# Changing a Nanobody's Loops Against a Rothia Toxin

The target is a toxin from the bacterium Rothia, possibly a single domain of it.

Target: MKFIFLPSAAKHGYTEADALNAMENHMHEIHNFDGSRTPGRPTTTLHIGMAENGDIIEVLSHYITPDVIIFHCMKLRGKTLARVYSLDI

Starting nanobody (VHH): QVQLVESGGGLVQAGGSLRLSCAASGSIHPLYFRGWYRQAPGKQRELVATIFSFGSTRYADSVKGRFTISRDNAKNTVYLQMNSLKPEDTAVYYCRHWDFYPDDTLTYWGQGTQVTVSS

Computed backbone of the complex, before any changes:
């Protein structure tokens, strides 16, 4: 298993180490976060956890056997958190 | 704006207890996290415990079963009850608050309170 940290995940100033820390020590892990179930396409997993500096971050990844592709990593947003709890905000 | 006032730190013998308080002043958003972080000299700051505005809690493995985070919404105050304290719990403890708006997240830190656990 390898972790692949895409350029899209780096654009908000967090590193692969930040994303991995949030994934290993997650506060939340939500499989199939986007609800898409297209056959043959990977599902999206959301992790909410901490970056190494203590920021609470949201990380999106695909599991594409045997690898994990990290394509999104940024400071946790209220709309993401609201979706986890099914809130209207 | 939110301001955070921490209290309850101090010196305690190993095996003892302390209760930290983090009172928030100002208007807070209904959707928030509040939590405690700690930083020992020469170490990175680490998350200790969090509480979500709807009551769910989370703890670092190193403190599970010994620390309890709780809140009093009427006072806008979050507490950290620390029991069975160990010398390795010695650190500056920081309160952090996160207000979550749909497209913006506002974050605030307290000034920190020292906890020292002697053998």
């Amino acid at each position: 298993m390898k972790f692949i940290f895409l350029p899209s995940a780096a654009k908000h100033g967090y590193t692969e180490a930040d994303a991995l820390n949030a994934m290993e020590n997650h506060m939340h892990e939500i499989h199939n976060f986007d609800g898409s179930r297209t056959p043959g396409r990977p599902t999206t997993t959301l992790h909410i956890g901490m970056a190494e500096n203590g920021d609470i971050i949201e990380v999106l990844s695909h599991y594409i056997t045997p690898d994990v592709i990290i394509f999104h990593c940024m400071k946790l947003r209220g709309k993401t958190l609201a979706r986890v709890y099914s809130l209207d905000i | 704006q939110v301001q955070l006032v921490e209290s309850g730190g101090g010196l305690v013998q190993a095996g003892g207890s302390l209760r930290l308080s983090c009172a928030a002043s100002g208007s807070i958003h209904p959707l928030y996290f509040r939590g405690w972080y700690r930083q020992a000299p020469g170490k990175q700051r680490e998350l200790v415990a969090t509480i979500f505005s709807f009551g769910s809690t989370r703890y670092a493995d190193s403190v599970k079963g010994r620390f309890t985070i709780s809140r009093d919404n009427a006072k806008n105050t979050v507490y950290l009850q620390m029991n069975s304290l160990k010398p390795e719990d010695t650190a500056v403890y920081y309160c952090r608050h996160w207000d979550f708006y749909p497209d913006d997240t506002l974050t605030y830190w307290g000034q920190g309170t020292q906890v020292t656990v002697s053998s």

The structures and binding effects described here are all computed predictions; none has been measured.

## CDR2 and the neighboring loops

Step 1 makes two mutations in CDR2, the second of the nanobody's three binding loops: F52L+R58Y. (Residues are counted straight along each chain.) The pair is predicted to bind about as well as the reference, meaning the best design so far, so the starting nanobody stays in place. F52L keeps a greasy side chain but gives up the aromatic ring, while R58Y trades a positive charge for an aromatic ring with a hydroxyl. The model does not settle on a reliable placement for either design, so there are no contacts to explain the tie. The two changes could also be offsetting each other.

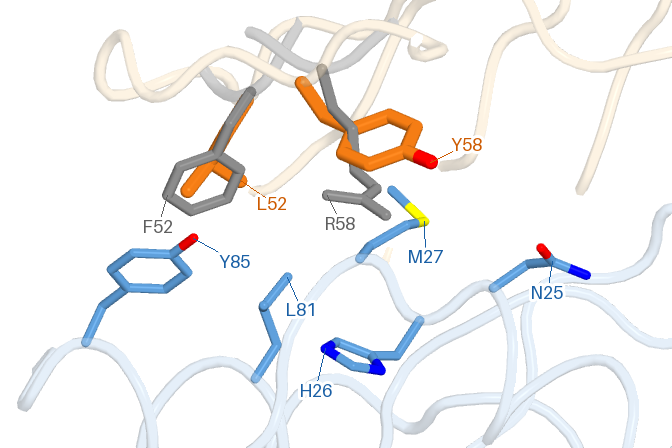
Close-up of F52L+R58Y, with the old side chains in gray, the new ones in orange, and target residues including M27, L81 and Y85 in blue. Here and below, any dashes link polar atoms that lie close in one sampled model; the text follows the consensus of the predictions, so the two can differ.

Step 2 is F33L+P102G, one mutation in CDR1 and one in CDR3. It is expected to be a weaker binder than the reference, which does not change. At position 33 an aromatic side chain becomes a smaller aliphatic one. At 102, rigid proline gives way to glycine, the most flexible residue. That added freedom could make the CDR3 loop harder to hold in a binding shape, but this is only an inference: neither design has a dependable pose, and the pair does not show which mutation matters.

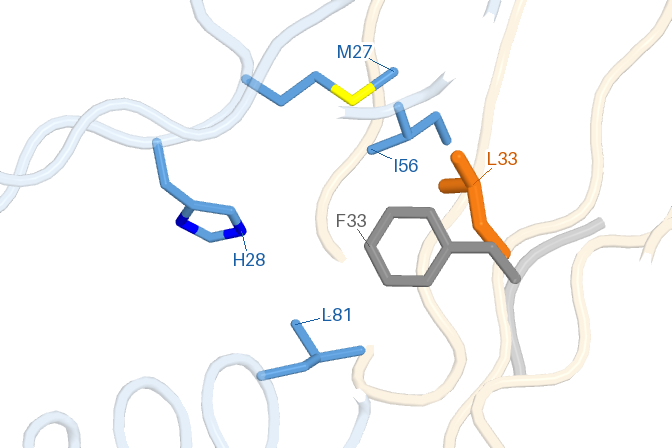
Close-up of F33L beside target residues M27, H28, I56 and L81.

Step 3 pairs F54Y in CDR2 with F100W in CDR3. The double mutant scores below the reference, and the starting nanobody is kept again. Both mutations preserve an aromatic ring: tyrosine adds a hydroxyl, and tryptophan adds bulk. Extra size or polarity may be unwelcome at one of these positions, but without a trustworthy placement the contacts cannot say which, or why.

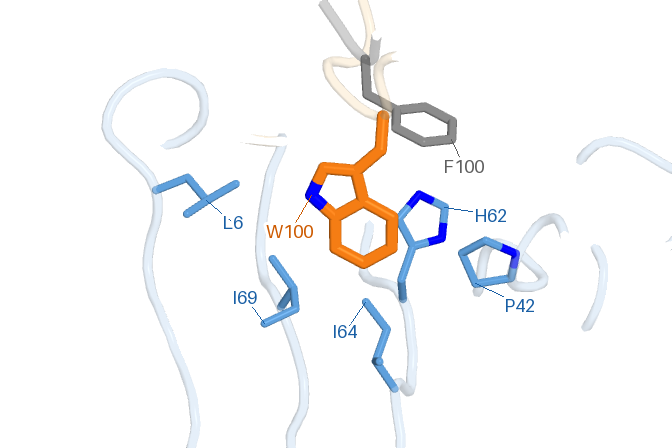
Close-up of F100W, with the old binder laid onto the new pose and target residues including P42, H62 and I64 drawn.

## The CDR3 loop

Step 4 is a single mutation, T105D, in the later part of CDR3. It is predicted to diminish binding, so the reference stands. The mutation replaces a small, neutral, hydroxyl-bearing side chain with a negatively charged one. Because it is made alone, the predicted loss belongs to it. The cause is less clear, since neither version gives contacts that can be relied on.

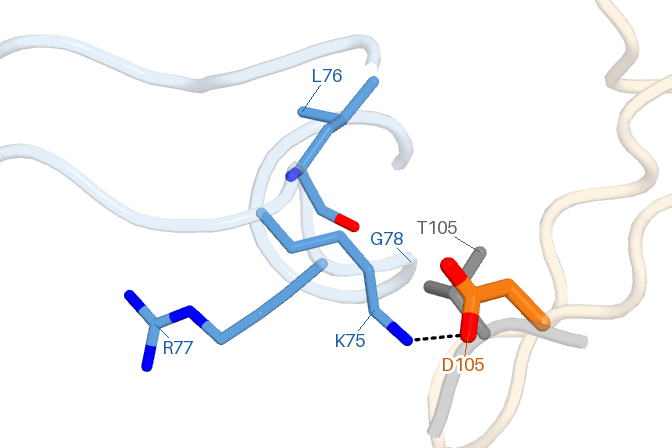
Close-up of T105D near target residues K75, L76, R77 and G78.

Step 5 returns to CDR3 with F100R+P102A. This design, too, is expected to be a weaker binder, and it is not carried forward. F100R is the more drastic swap, putting a long, positively charged side chain where a greasy ring was. P102A removes proline's ring and its stiffening effect on the backbone. Losing a hydrophobic group at 100 is a plausible reason for the drop, but the two mutations are not separated and the modelled pose remains uncertain.

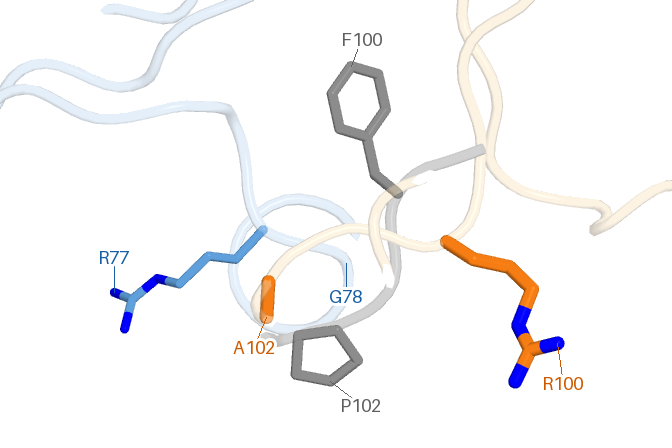
Close-up of F100R+P102A, with the old binder laid onto the new pose and target residues R77 and G78 drawn.

## Where CDR2 meets the base of CDR3

Step 6 is F54G+R96L, with one mutation in CDR2 and one near the start of CDR3. It is predicted to boost binding, and the double mutant becomes the new reference. It also brings a pose clear enough to read. The binder's L96 now rests against the target's G54, while the binder's own G54 makes no lasting contact with the target. An uncharged, greasy side chain may suit that close approach at 96 better than arginine does. The role of F54G is unresolved, because the two mutations arrive together.

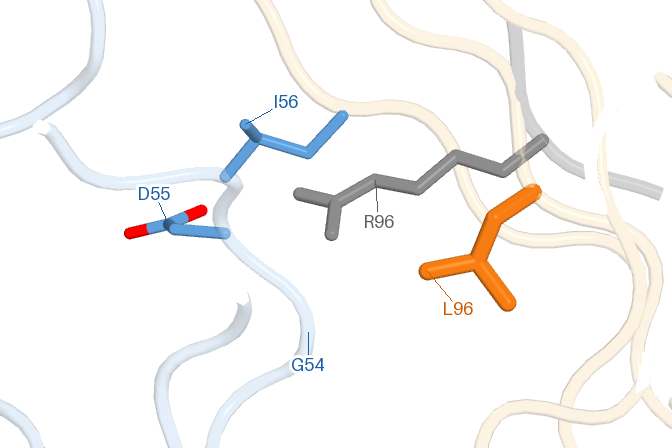
Close-up of R96L near target residues G54, D55 and I56.

## CDR1 and the tip of CDR3

Step 7 is L31G+Y101W, in CDR1 and CDR3. Measured against the new reference, it is predicted to diminish binding by a large margin, and it is dropped. In the reference, the binder's L31 sits against the target's L81 and I89, and Y101 forms a backbone-to-backbone hydrogen bond with the target's G78. With both mutations in place, the model no longer finds a dependable arrangement. Glycine has no side chain to offer the two greasy target residues, which may account for part of the loss. The share due to Y101W cannot be told from this pair.

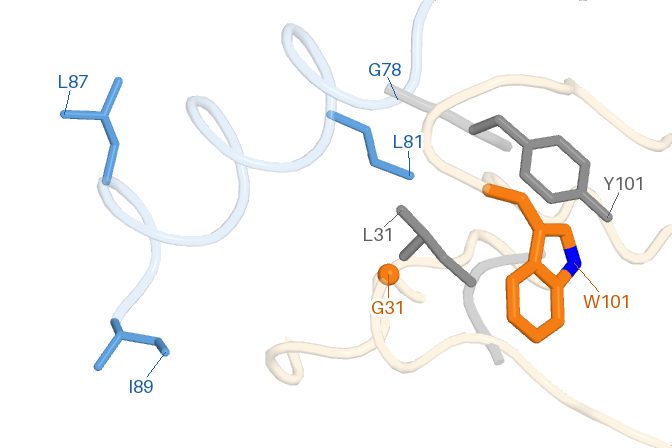
Close-up of L31G+Y101W with target residues G78, L81, L87 and I89.

Step 8 is Y101E+P102W, two adjacent mutations in CDR3. The outcome is again a far weaker predicted binder, and the reference does not move. Before the change, Y101 and P102 pair backbone to backbone with the target's G78 and K79 respectively, and P102 also lies against I89. Afterward, none of these contacts can be placed with confidence. Introducing a negative charge and a bulky ring side by side may disturb the loop that presents those backbone bonds, though the pair does not reveal which mutation does more harm.

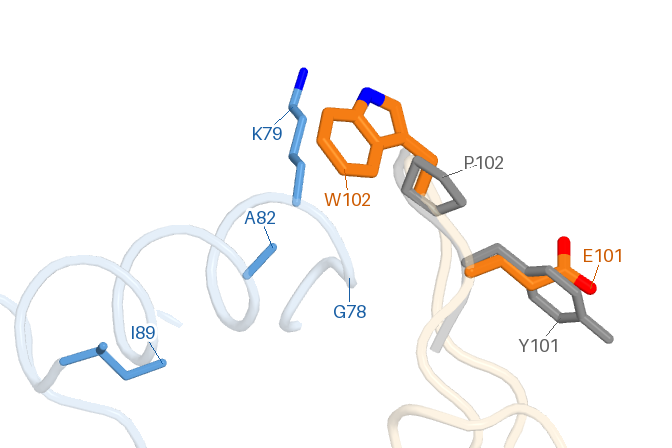
Close-up of Y101E+P102W near target residues G78, K79, A82 and I89.

Step 9 is Y101H alone. It scores far below the reference, so tyrosine stays at 101. This result belongs to one residue: histidine, which is smaller than tyrosine and more polar, is predicted to be a poor substitute here. The contacts do not fully explain why. The reference's bond to the target's G78 comes from the backbone of Y101, which a side-chain swap does not remove directly, yet the mutant has no settled pose.

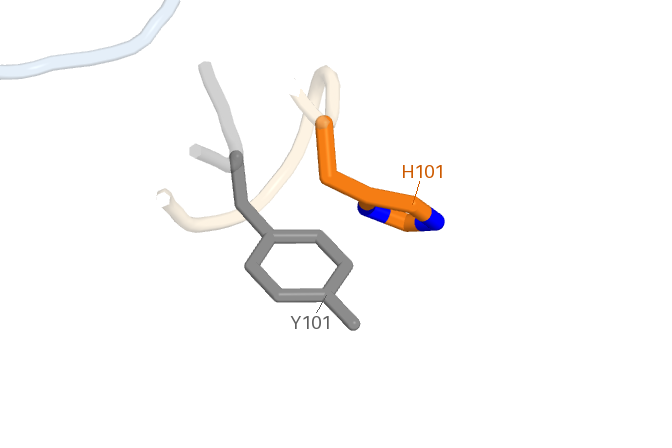
Close-up of Y101H, with no target residue close enough to be drawn.

Step 10 is L31S, a single mutation in CDR1. Its predicted binding is much weaker than the reference's, and it is set aside. The leucine's contacts with the target's L81 and I89 give way to a pose too uncertain to interpret. Serine is both smaller and more polar than leucine, so it is a poor match for two greasy neighbors. That reading also fits step 7, where glycine removes the side chain altogether.

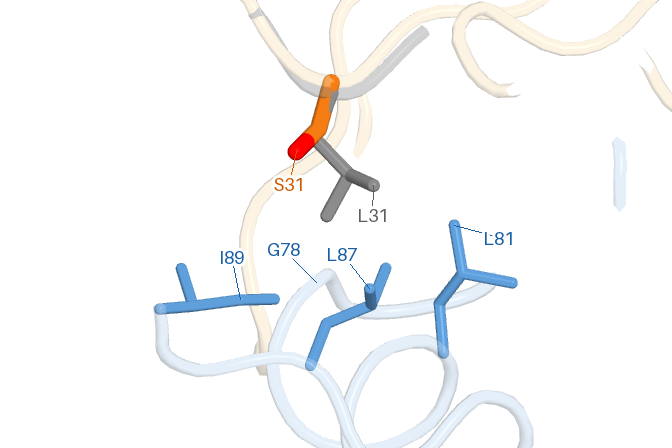
Close-up of L31S, laid onto the earlier design's pose, with target residues G78, L81, L87 and I89.

## The outer edge of CDR2 and the far side of CDR3

Step 11 is S56R+P102E, in CDR2 and CDR3. The pair is expected to be a stronger binder, and it becomes the reference. At 56, serine only grazes the target's Y85, whereas the longer arginine lies firmly against it. At 102, the backbone bond to the target's K79 remains and one to G78 joins it; the side chain leaves I89 and now rests on K79. Elsewhere, the binder's F33 gains contact with Y85, and L31 loses I89. Glutamate's negative charge plausibly suits the positive charge of K79, but the predicted gain belongs to the pair.

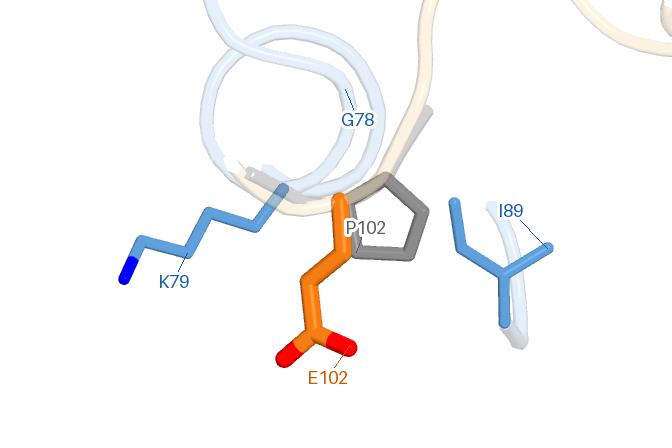
Close-up of P102E with target residues G78, K79 and I89.

Step 12 is L31I+T105Q, in CDR1 and CDR3. It is predicted to bind far more weakly than the reference, which is unchanged. In that reference, L31 touches the target's G78 and L81. T105 is busier: its backbone hydrogen-bonds to K75, its side chain hydrogen-bonds to the backbone of L76, and it also packs against K75. The double mutant has no reliable pose. L31I is a mild change between greasy side chains, while T105Q brings a longer one, which may not fit the same space. Still, the pair alone cannot assign the loss.

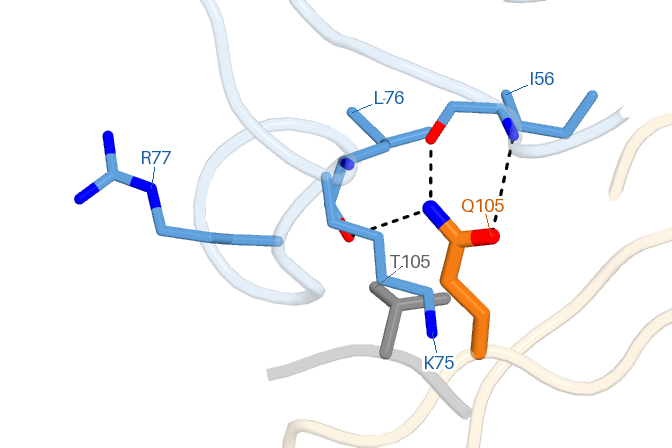
Close-up of T105Q in the step 12 pair, with target residues I56, K75, L76 and R77.

## The hydrophobic center

Step 13 is F52M+W98I, in CDR2 and CDR3. It scores below the reference, though the shortfall is plain rather than large, and the reference is retained. F52 touches the target's L81, Y85 and L87; M52 keeps only Y85. W98 packs against M50 and I56 and uses its side chain to hydrogen-bond to the backbone of the target's G54; I98 does little more than brush M27. The whole pose shifts. L31 loses G78 and L81, and F33 loses I56, while Y37 gains M27, Q44 gains a hydrogen bond to N25, and R45 gains contact with M50. Losing two broad aromatic rings likely costs more than these new contacts return, but the two mutations are not separated.

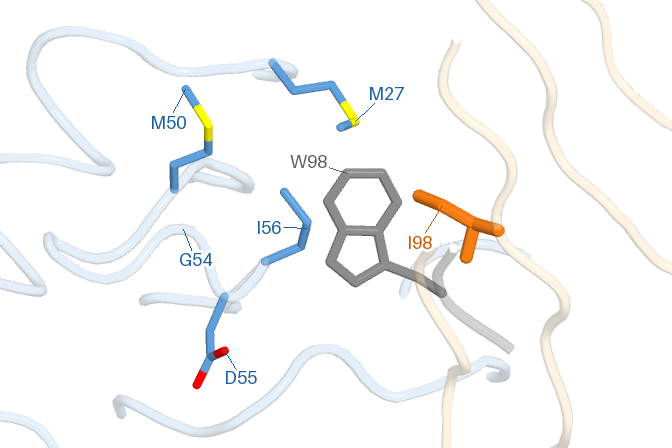
Close-up of W98I with target residues M27, M50, G54, D55 and I56.

## CDR3 along the target's strand edge

Step 14 is T105Q by itself. It is expected to be a far weaker binder, and threonine stays. The contacts at stake are those with the target's K75 and L76, and the mutant gives no dependable pose in which to look for them. T105Q is therefore enough on its own to produce a large predicted loss, which leaves the share of L31I in step 12 unknown. Glutamine's extra length may be a problem. Length is unlikely to be the whole story, however, because aspartate, closer to threonine in size, also lowers predicted binding in step 4.

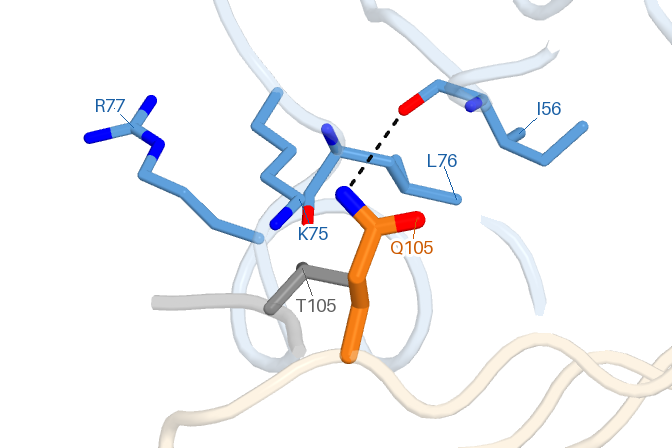
Close-up of T105Q as a single mutation, with target residues I56, K75, L76 and R77.

Step 15 is L96R, which restores the starting residue at 96 while the rest of the reference stays the same. Predicted binding falls sharply, so L96 is kept. The leucine's contact with the target's G54 is no longer seen in any reliable pose. This isolates position 96 in the current design: leucine is strongly preferred over arginine, plausibly because a greasy side chain suits this spot better than a charged one.

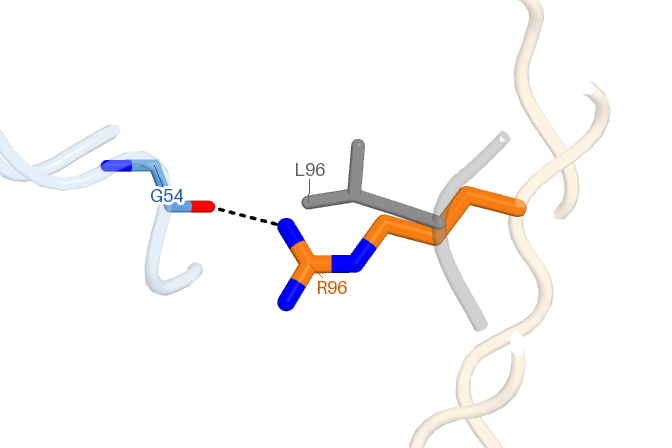
Close-up of L96R beside target residue G54.

Step 16 is L96T+T107D, both in CDR3. It scores far below the reference and is not adopted. L96 packs on the target's G54, and T107 hydrogen-bonds to the target's D55; neither contact can be confirmed in the mutant. Aspartate at 107 would place a negative charge near the negatively charged D55, a likely source of repulsion. Threonine at 96 is also smaller and more polar than leucine, so both mutations may contribute.

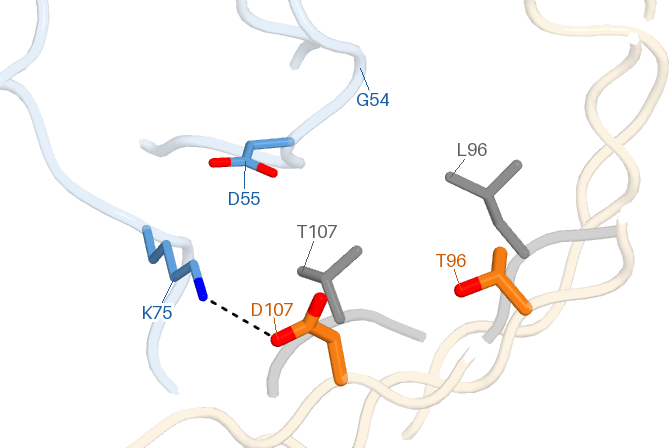
Close-up of L96T+T107D near target residues G54, D55 and K75.

## The center of CDR1

Step 17 is F33I, a single mutation in CDR1. It is predicted to boost binding and becomes the reference. The contacts do not make the reason obvious. F33 touches the target's M27, I56, L81 and Y85, whereas I33 keeps only L81. Elsewhere, the binder's F100 gains contact with I56. Perhaps the smaller side chain leaves room for that adjustment. Small and greasy is not a complete rule, though, since F33L accompanies a predicted loss in step 2, where P102G is also present.

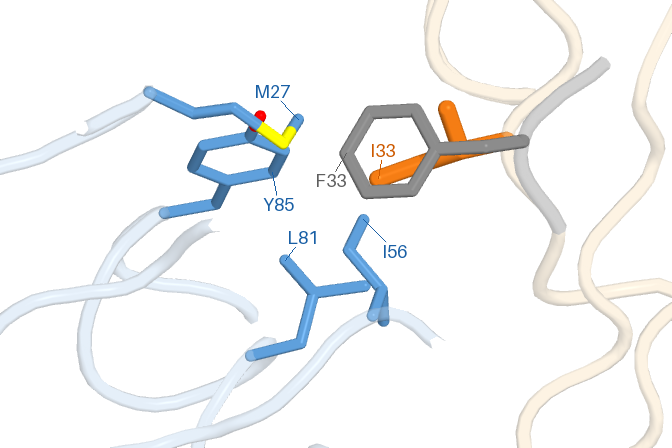
Close-up of F33I with target residues M27, I56, L81 and Y85.

That makes the step 17 design the best overall. It carries F33I, F54G, S56R, R96L and P102E, and is predicted to bind far better than the starting nanobody, through an interface modelled with moderate confidence.

Final design: QVQLVESGGGLVQAGGSLRLSCAASGSIHPLYIRGWYRQAPGKQRELVATIFSGGRTRYADSVKGRFTISRDNAKNTVYLQMNSLKPEDTAVYYCLHWDFYEDDTLTYWGQGTQVTVSS

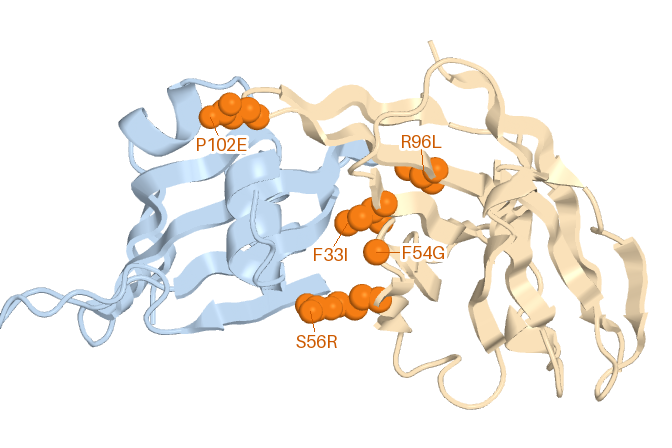
The whole final complex, with the target in pale blue, the binder in pale orange, and the side chains that differ from the start as orange spheres.

## What this target wants from a binder

The predictions favor a greasy center. In the final model, the binder's L31, I33, F52, W98 and F100 cover a patch that includes the target's M50, I56, L81, Y85 and L87. Position 31 favors leucine: serine alone is much worse, glycine fares badly in a pair, and isoleucine remains unresolved. Position 33 favors isoleucine over phenylalanine. Large aromatic side chains look sensible at 52, 98 and 100, but with some doubt, because every replacement there comes as part of a pair, and F52L+R58Y makes no clear difference.

CDR3 needs more exact choices. Leucine at 96 meets the target's G54, and arginine there is strongly disfavored. Tyrosine at 101 is worth keeping even though its visible bond is through the backbone. Threonine at 105 serves K75 and L76, and neither aspartate nor glutamine replaces it well. Threonine at 107 bonds to D55, where adding a negative charge looks risky.

Charge helps where it meets its opposite. In the final model, the binder's D104 pairs with the target's K75, and R45 pairs with E52. Arginine at 56 and glutamate at 102 are favored together, with no evidence on either alone; the same caution applies to glycine at 54, which arrives with L96. Overall, the predictions favor keeping the greasy center filled, leaving Y101 and T105 alone, and matching each new charge to the target residue it will face.